The site on the bacterial ribosomal silencing factor RsfS poses a mixed chemical problem. Aromatic and aliphatic side chains lie exposed across its strands, helices and loops, interspersed with acidic groups and open backbone. A binder has to cover the greasy parts while compensating the polar ones for the water they lose.

Target sequence: MDIRTKQRAVVEALEDVKGRDIVVFNVAAQTAYFERVVIASGDSNRQVNALATHVHQKLKAMGANVVGIEGRRNGEWVLVDLGDIVVHVMHPAVRSHYNLEELWGGKEVKLKKETKARPAAKARRAAPKKKPARGKTVRSRSRK

Starting minibinder, 86 residues: LLEEIIRLLREEGSDPAAEALAEAFDSGKYKEEDIDFSNAELDRLDLNGRTPFVIKLKDKNGEAARIFIFPRPDGGFEVRLISASQ

This is the structural model for those sequences.
């Protein structure tokens, strides 16, 4: 399953259960074991567990491989491992204290409602350089 | 082989993380027999005072597993083992 599709489904699952302060970090430069970290808050142990369970169930129903889930007994910090995405659902006080955003942060993926009909449009100013493809083999920067 | 991973954590400069990992198994929270440590890979982020560790390994069935070791508020570490056989 495509990582962008997984990421979108995770964020949607968190929103479905009213998860708060949802952030996504691209961590591929920091570890080889996964590519994204998602952090969200729930205001009670019950909501934290519900958020994590919904993420697990939604991604499993879509055919994603779920490596595991941990922390449900305490409900202050539950971890859902989806292979290339790791999801942390935390009570706000626990989230602030551990400050995982500082640990994994640095390359935050901006989250917007699905208003982007064409992701490539992000490059509006960068003017799609062309590319190429028609070209078979143009590699680097021969343009300089 | 758990002892070798604990030794590696100490060498990477985190006795508290090594102690947390050892206690997670000594206390019975996780069972050493459920995990295959023979090809474990340790990854660390050295963020001075907030040095989590991730250990990539396999469970006894050969399925993917990971151990996450995160700093706690009280100065210790939280250990979470995730495996496909959970």
């Amino acid at each position: 399953m495509d990582i962008r599709t997984k990421q979108r489904a995770v964020v949607e699952a968190l929103e479905d259960v009213k998860g708060r302060d949802i952030v996504v970090f691209n961590v591929a430069a920091q570890t080889a074991y996964f590519e994204r970290v998602v952090i969200a808050s729930g205001d009670s142990n019950r909501q934290v567990n519900a958020l994590a369970t919904h993420v697990h169930q939604k991604l499993k129903a879509m055919g994603a491989n779920v490596v595991g889930i941990e922390g449900r007994r305490n409900g202050e910090w539950v971890l859902v491992d989806l292979g290339d995405i790791v999801v942390h659902v935390m009570h706000p006080a626990v989230r602030s204290h551990y400050n995982l955003e500082e640990l994994w942060g640095g390359k935050e993926v901006k989250l917007k409602k699905e208003t982007k009909a064409r992701p490539a449009a992000k490059a509006r100013r960068a003017a799609p350089k062309k590319k190429p493809a028609r070209g078979k083999t143009v590699r680097s920067r021969s343009r300089k | 082989l758990l002892e070798e991973i604990i030794r590696l954590l100490r060498e990477e400069g985190s006795d508290p993380a090594a102690e947390a990992l050892a206690e997670a198994f000594d206390s019975g929270k996780y069972k050493e027999e459920d995990i295959d440590f023979s090809n474990a890979e340790l990854d660390r982020l050295d963020l001075n005072g907030r040095t989590p560790f991730v250990i990539k390994l396999k469970d006894k069935n050969g399925e993917a597993a990971r151990i996450f070791i995160f700093p706690r508020p009280d100065g210790g570490f939280e250990v979470r083992l995730i495996s496909a056989s959970q």

Every structure and binding effect here is computed, not measured, and reflects how a structure prediction model rates the interface. The starting design serves as the first lead.

## Variant 1: S83F

S83F is predicted to impair binding severely. The binder's Ser83 sits in a loop and only grazes target Val67 and Gly68. With phenylalanine there, the model finds no reliable placement for the binder. The ring may be too bulky beside binder Ala84, which makes a backbone hydrogen bond with target Val67.

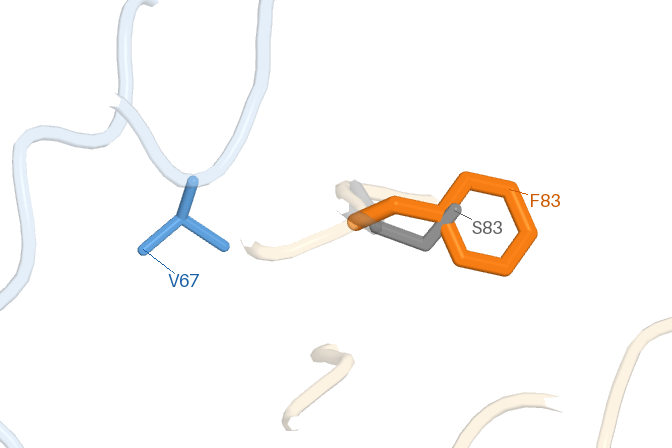
S83F laid onto the earlier pose, with the old side chain gray, the new one orange and target Val67 blue. These views use one predicted model apiece and draw its polar contacts as dashes; the discussion ignores those that don't recur across predictions.

## Variant 2: L1G+E78M

L1G+E78M far outperforms the starting design in silico and becomes the current lead. Binder Leu1 has no stable partner, whereas Gly1 makes a backbone hydrogen bond to target Ser140. On binder strand 4, Met78 keeps the glutamate's packing against target Trp77 and adds Tyr98. The pose shifts, bringing binder Ala64 onto target Val67 and taking binder Phe68 off target Leu79. Neither substitution can be credited alone.

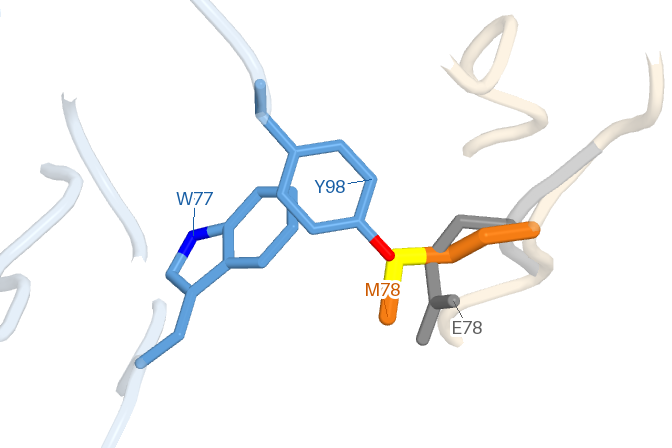
E78M beside target Trp77 and Tyr98, with the old binder laid onto the new pose.

## Variant 3: D43Y

With D43Y, predicted affinity decreases sharply. Asp43, on binder strand 1, hydrogen bonds to target Thr31 and lies against Tyr33. Tyrosine keeps the packing but loses the bond, which suggests that an aromatic ring cannot replace a well-placed polar group here. Binder Val54 also leaves target Phe34, although binder Phe68 regains target Leu79.

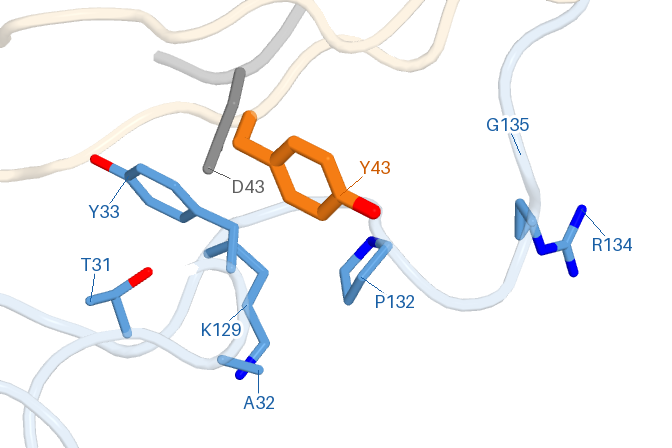
D43Y with nearby target residues, including Thr31, Ala32 and Tyr33.

## Variant 4: F70L+P71K

F70L+P71K is a much poorer predicted binder than the current lead. On binder strand 3, Phe70 covers target Trp77, Leu79 and His88, and Pro71 rests on target Leu103. The variant has no trustworthy bound structure. Leucine offers less surface than the ring, and lysine brings charge to a hydrophobic contact, so either could be responsible.

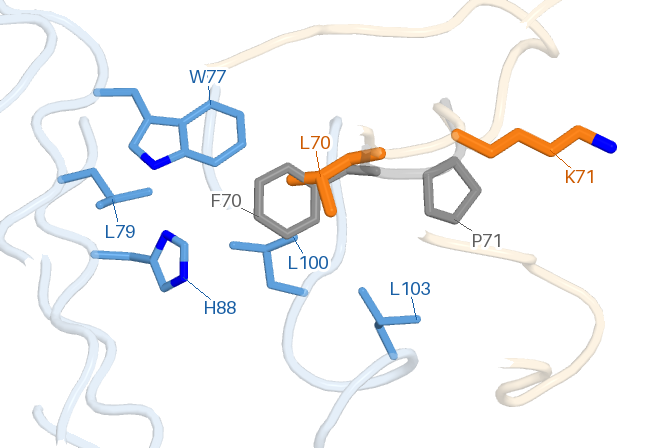
F70L+P71K among target Trp77, Leu79, His88, Leu100 and Leu103.

## Variant 5: E4W+F37H

The predicted effect of E4W+F37H is strongly negative. Glu4, in binder helix 1, brushes Val138, Ser140 and Arg141 of the target's tail, while binder loop residue Phe37 makes a backbone hydrogen bond to Ser140. Neither replacement holds a contact, and the pose moves. These sparse contacts do not readily explain so large a drop.

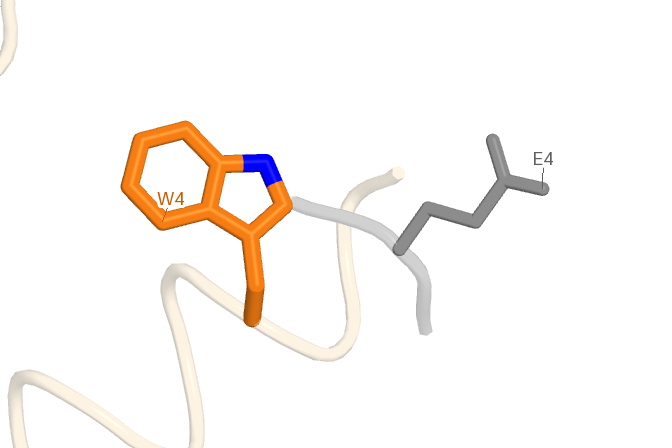
E4W, with the old binder laid onto the new pose and no target residue close enough to draw.

## Variant 6: L47Q+A84S

L47Q+A84S leaves predicted affinity about the same and is not carried forward. Leu47, on binder strand 1, nestles against target Gln30, Leu103 and Trp104, whereas glutamine only skims the first two. Binder Ser84 retains alanine's bond to target Val67, as expected for an interaction between backbones. The Leu47 packing seems dispensable, unless serine offsets its loss.

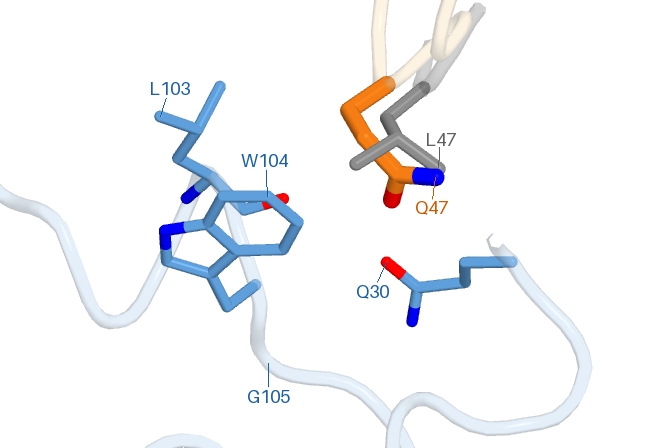
L47Q near target Gln30, Leu103, Trp104 and Gly105.

## Variant 7: L45Y+I82R

L45Y+I82R underperforms badly in silico. In the current lead, Leu45 on strand 1 contacts target Thr31 and Trp104, and Ile82 on strand 4 lies over target Val67, Gly68, Leu79 and Asp81. The model cannot settle on a complex for the variant. Larger, more polar side chains probably fit one or both spots poorly, even with target Asp81 as a possible partner for arginine.

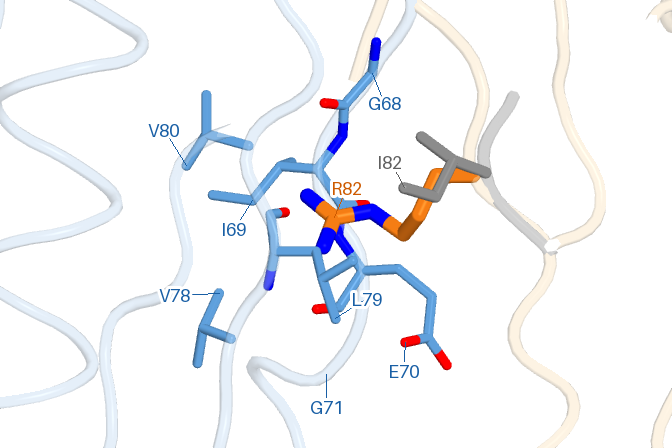
I82R laid onto the earlier pose, with target residues including Gly68, Glu70 and Leu79.

## Variant 8: R44D+R80V

Predicted affinity decreases steeply with R44D+R80V. Binder Arg44, on strand 1, has no lasting target contact. Binder Arg80, on strand 4, forms a salt bridge with target Glu70, hydrogen bonds to the backbone of Glu70 and Trp77, and leans on Trp77 and Leu79. The variant's placement is uncertain. Valine can supply none of those polar bonds, making R80V the likelier cause, though it is not tested alone.

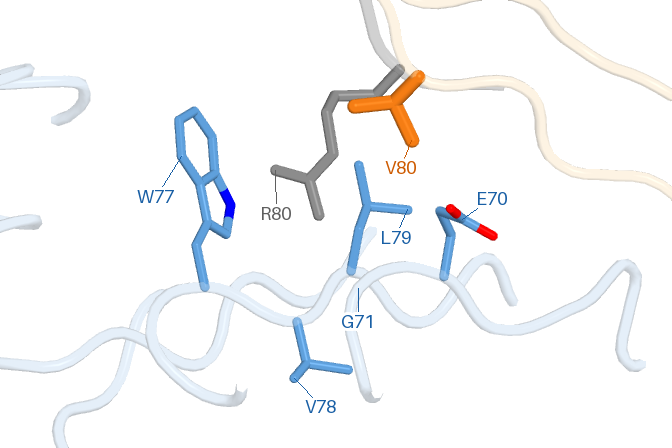
R80V with target Glu70, Gly71, Trp77, Val78 and Leu79.

## Variant 9: D43Q

D43Q is predicted to improve binding and joins the current lead. Binder Gln43 preserves the hydrogen bond to target Thr31 and the contact with Tyr33, and in a shifted pose it also packs against Thr31. Its extra methylene plausibly adds reach and surface while keeping the bond that tyrosine loses.

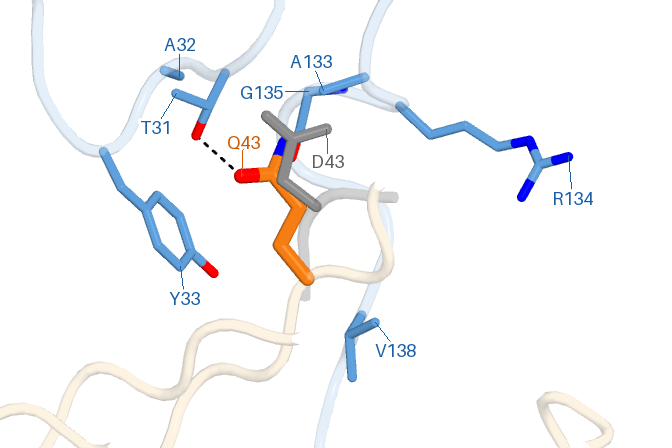
D43Q and its target neighbors, including Thr31, Ala32 and Tyr33.

## Variant 10: N48I+R80Y

N48I+R80Y is a far poorer predicted binder. Binder loop residue Asn48 hydrogen bonds to the backbone of target Glu102, while isoleucine finds no steady partner. Binder Tyr80 lies against target Glu70, Trp77 and Leu79 but lacks arginine's salt bridge and backbone bonds. The pose shifts, and binder Leu45, Leu47 and Arg50 each lose some packing. Bulk alone appears insufficient at position 80, although the change at 48 may share the blame.

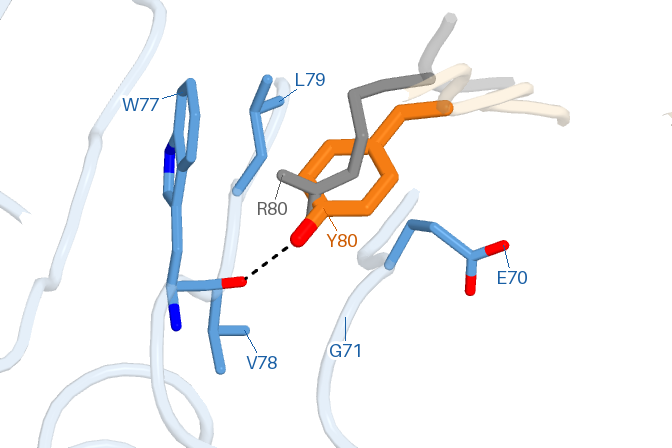
R80Y beside target Glu70, Gly71, Trp77, Val78 and Leu79.

## Variant 11: E41M+R66N

E41M+R66N underperforms the current lead in silico. On binder strand 1, Met41 turns a glancing contact with target Tyr33 into packing against Tyr33 and Thr137. On binder strand 3, Arg66 forms a salt bridge with target Asp81 and bonds to the backbone of Tyr33 and Gly83, whereas asparagine manages only a hydrogen bond to Asp81. The shifted pose adds contacts with the target's tail, apparently too little to replace the arginine's network.

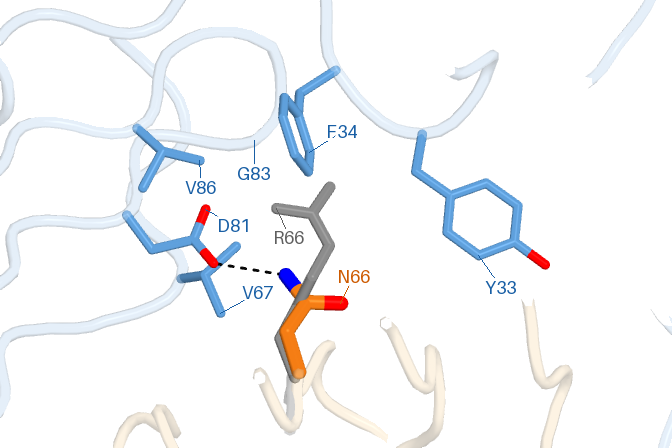
R66N among target residues including Tyr33, Asp81 and Gly83.

## Variant 12: E11W+L42Y

E11W+L42Y is predicted to impair binding greatly. Glu11, in binder helix 1, has no consistent target contact, and Leu42, on binder strand 1, hardly reaches target Tyr33. No dependable pose emerges for the variant. The contacts do not explain this, though the larger rings might disturb the binder's own fold.

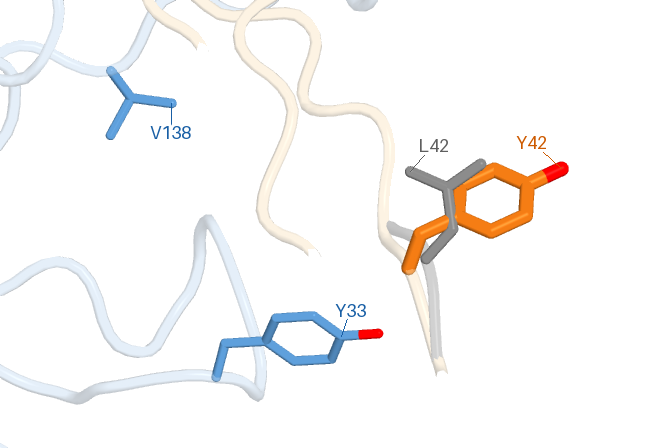
L42Y with target Tyr33 and Val138.

## Variant 13: L81K

L81K has a negative predicted effect. On binder strand 4, leucine and lysine alike make only marginal contact with target Glu70, and no salt bridge appears as the pose shifts. The cost may lie within the binder, where a charge replaces a hydrophobic side chain.

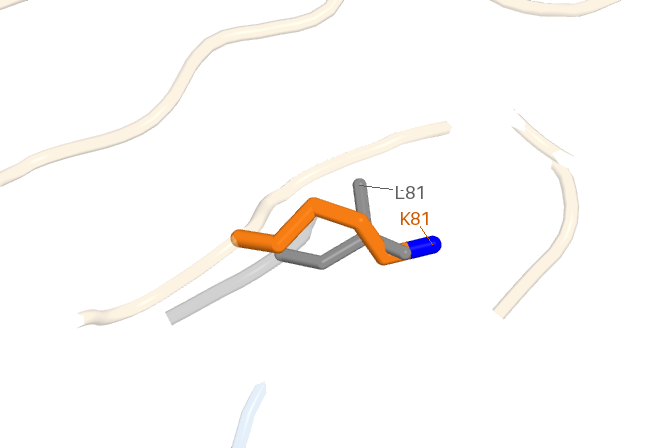
L81K, with no target residue near enough to be shown.

## Variant 14: R72K

R72K performs on a par with the current lead in silico and is not retained. Arg72, on binder strand 3, hydrogen bonds to target Tyr98, which lysine scarcely touches in its altered pose. That bond seems to contribute little.

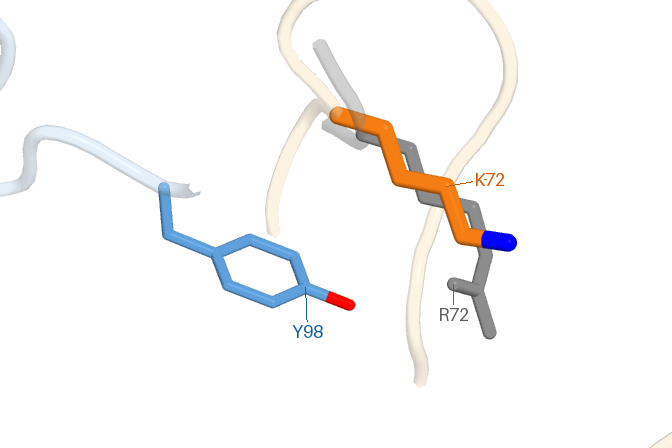
R72K next to target Tyr98.

## Variant 15: V54I+M78E

Predicted affinity increases with V54I+M78E, which becomes the current lead. On binder strand 2, Ile54 meets target Tyr33 and Phe34 as valine does, perhaps filling the space more fully. Binder position 78 returns to glutamate yet keeps contact with target Trp77 and Tyr98, so that packing does not require methionine. The pose shifts, and binder Pro73 leaves target Tyr98. The substitutions' separate contributions remain unresolved.

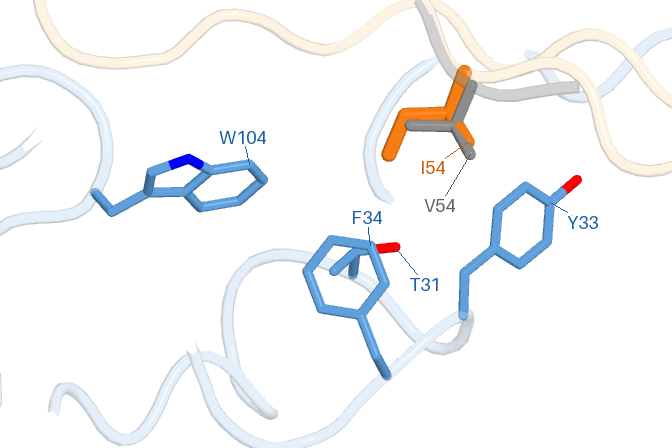
V54I among target Thr31, Tyr33, Phe34 and Trp104.

## Variant 16: L81K

Made on the updated lead, L81K is a much poorer predicted binder. Either side chain again only brushes target Glu70, so the contacts offer no explanation. A loss in both backgrounds suggests that binder Leu81 supports the strand carrying its neighbors Arg80 and Ile82.

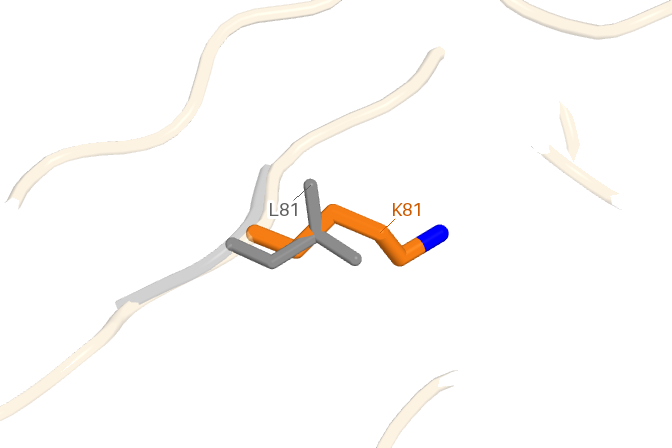
L81K, with no target residue within drawing distance.

## Variant 17: P52L

P52L outperforms the current lead in silico and replaces it. On binder strand 2, Pro52 contacts target Leu103, while leucine reaches Trp104. As the pose adjusts, binder Pro71 takes up the contact with target Leu103. Leucine may cover this hydrophobic patch better, and it generally suits a strand better than proline does.

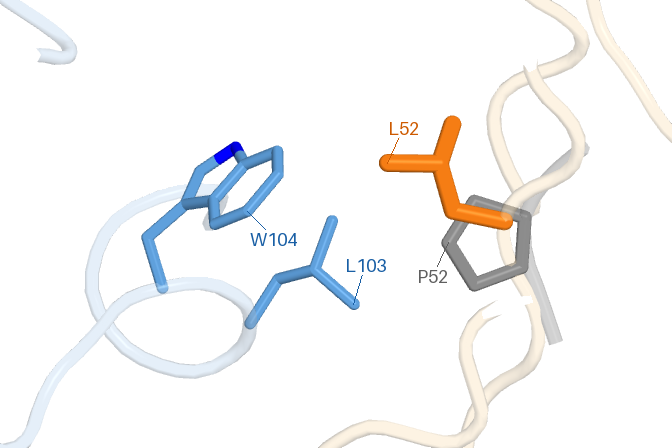
P52L beside target Leu103 and Trp104.

## Variant 18: Q43E

The predicted effect of Q43E is roughly neutral, so the binder keeps Gln43. Glutamate maintains the bond to target Thr31 and the contact with Tyr33. In a shifted pose it adds Thr31 packing and a bond to the backbone of target Ala32, without evident benefit. Since glutamine beats aspartate and matches glutamate, length and hydrogen bonding seem to matter more here than charge.

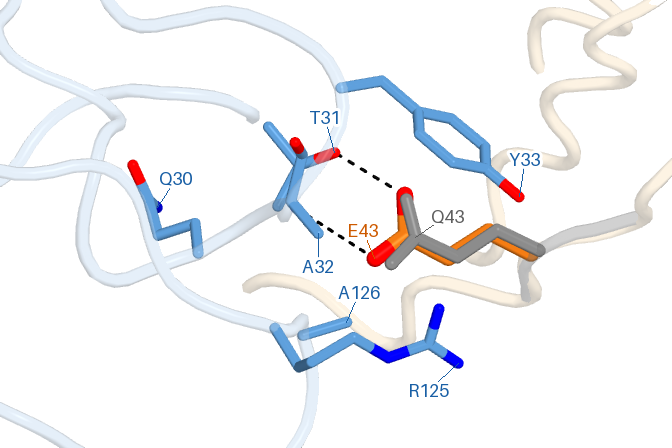
Q43E with target residues including Gln30, Thr31, Ala32 and Tyr33.

## The final design

The best design is variant 17, which differs from the start by L1G+D43Q+P52L+V54I. It is a far better predicted binder than the starting design, and its interface is modelled with confidence.

Final sequence: GLEEIIRLLREEGSDPAAEALAEAFDSGKYKEEDIDFSNAELQRLDLNGRTLFIIKLKDKNGEAARIFIFPRPDGGFEVRLISASQ

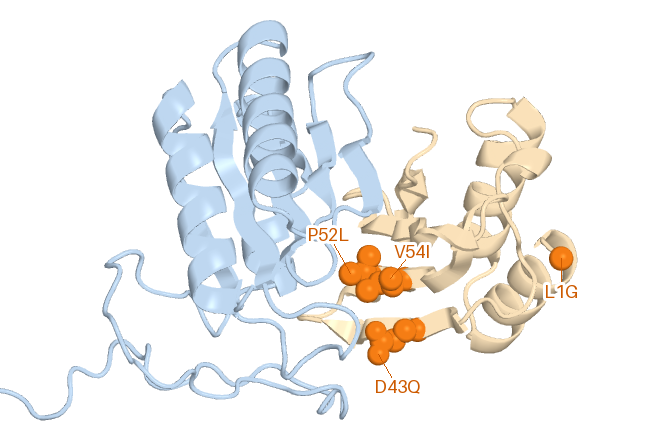
The whole final complex, with the target pale blue, the binder pale orange and side chains that differ from the start as orange spheres.

## What RsfS wants from a binder

The predictions favor a sheet that presents a hydrophobic face. Binder Phe70 covers target Trp77, Leu79 and His88, binder Phe68 meets target Phe34 and Val86, and binder Ile82 lies over target Val67 and Leu79. Aliphatic side chains extend that face, with binder Leu45 and Leu52 on target Trp104 and binder Ile54 on target Tyr33 and Phe34.

They also favor polar side chains with reach. Binder Arg80 and Arg66 pair with target Glu70 and Asp81, respectively, and bond to target backbone as well. Binder position 43 does best with glutamine or glutamate directed at target Thr31, while positions 47, 72 and 78 appear more tolerant.

Among binder substitutions, the predictions argue against phenylalanine at 83, tyrosine at 43 and lysine at 81, even though residues 81 and 83 have little target contact. They also disfavor replacing Arg66, Arg80 or Phe70 and putting charge at 71 or 82, but those warnings rest on paired substitutions and are less certain.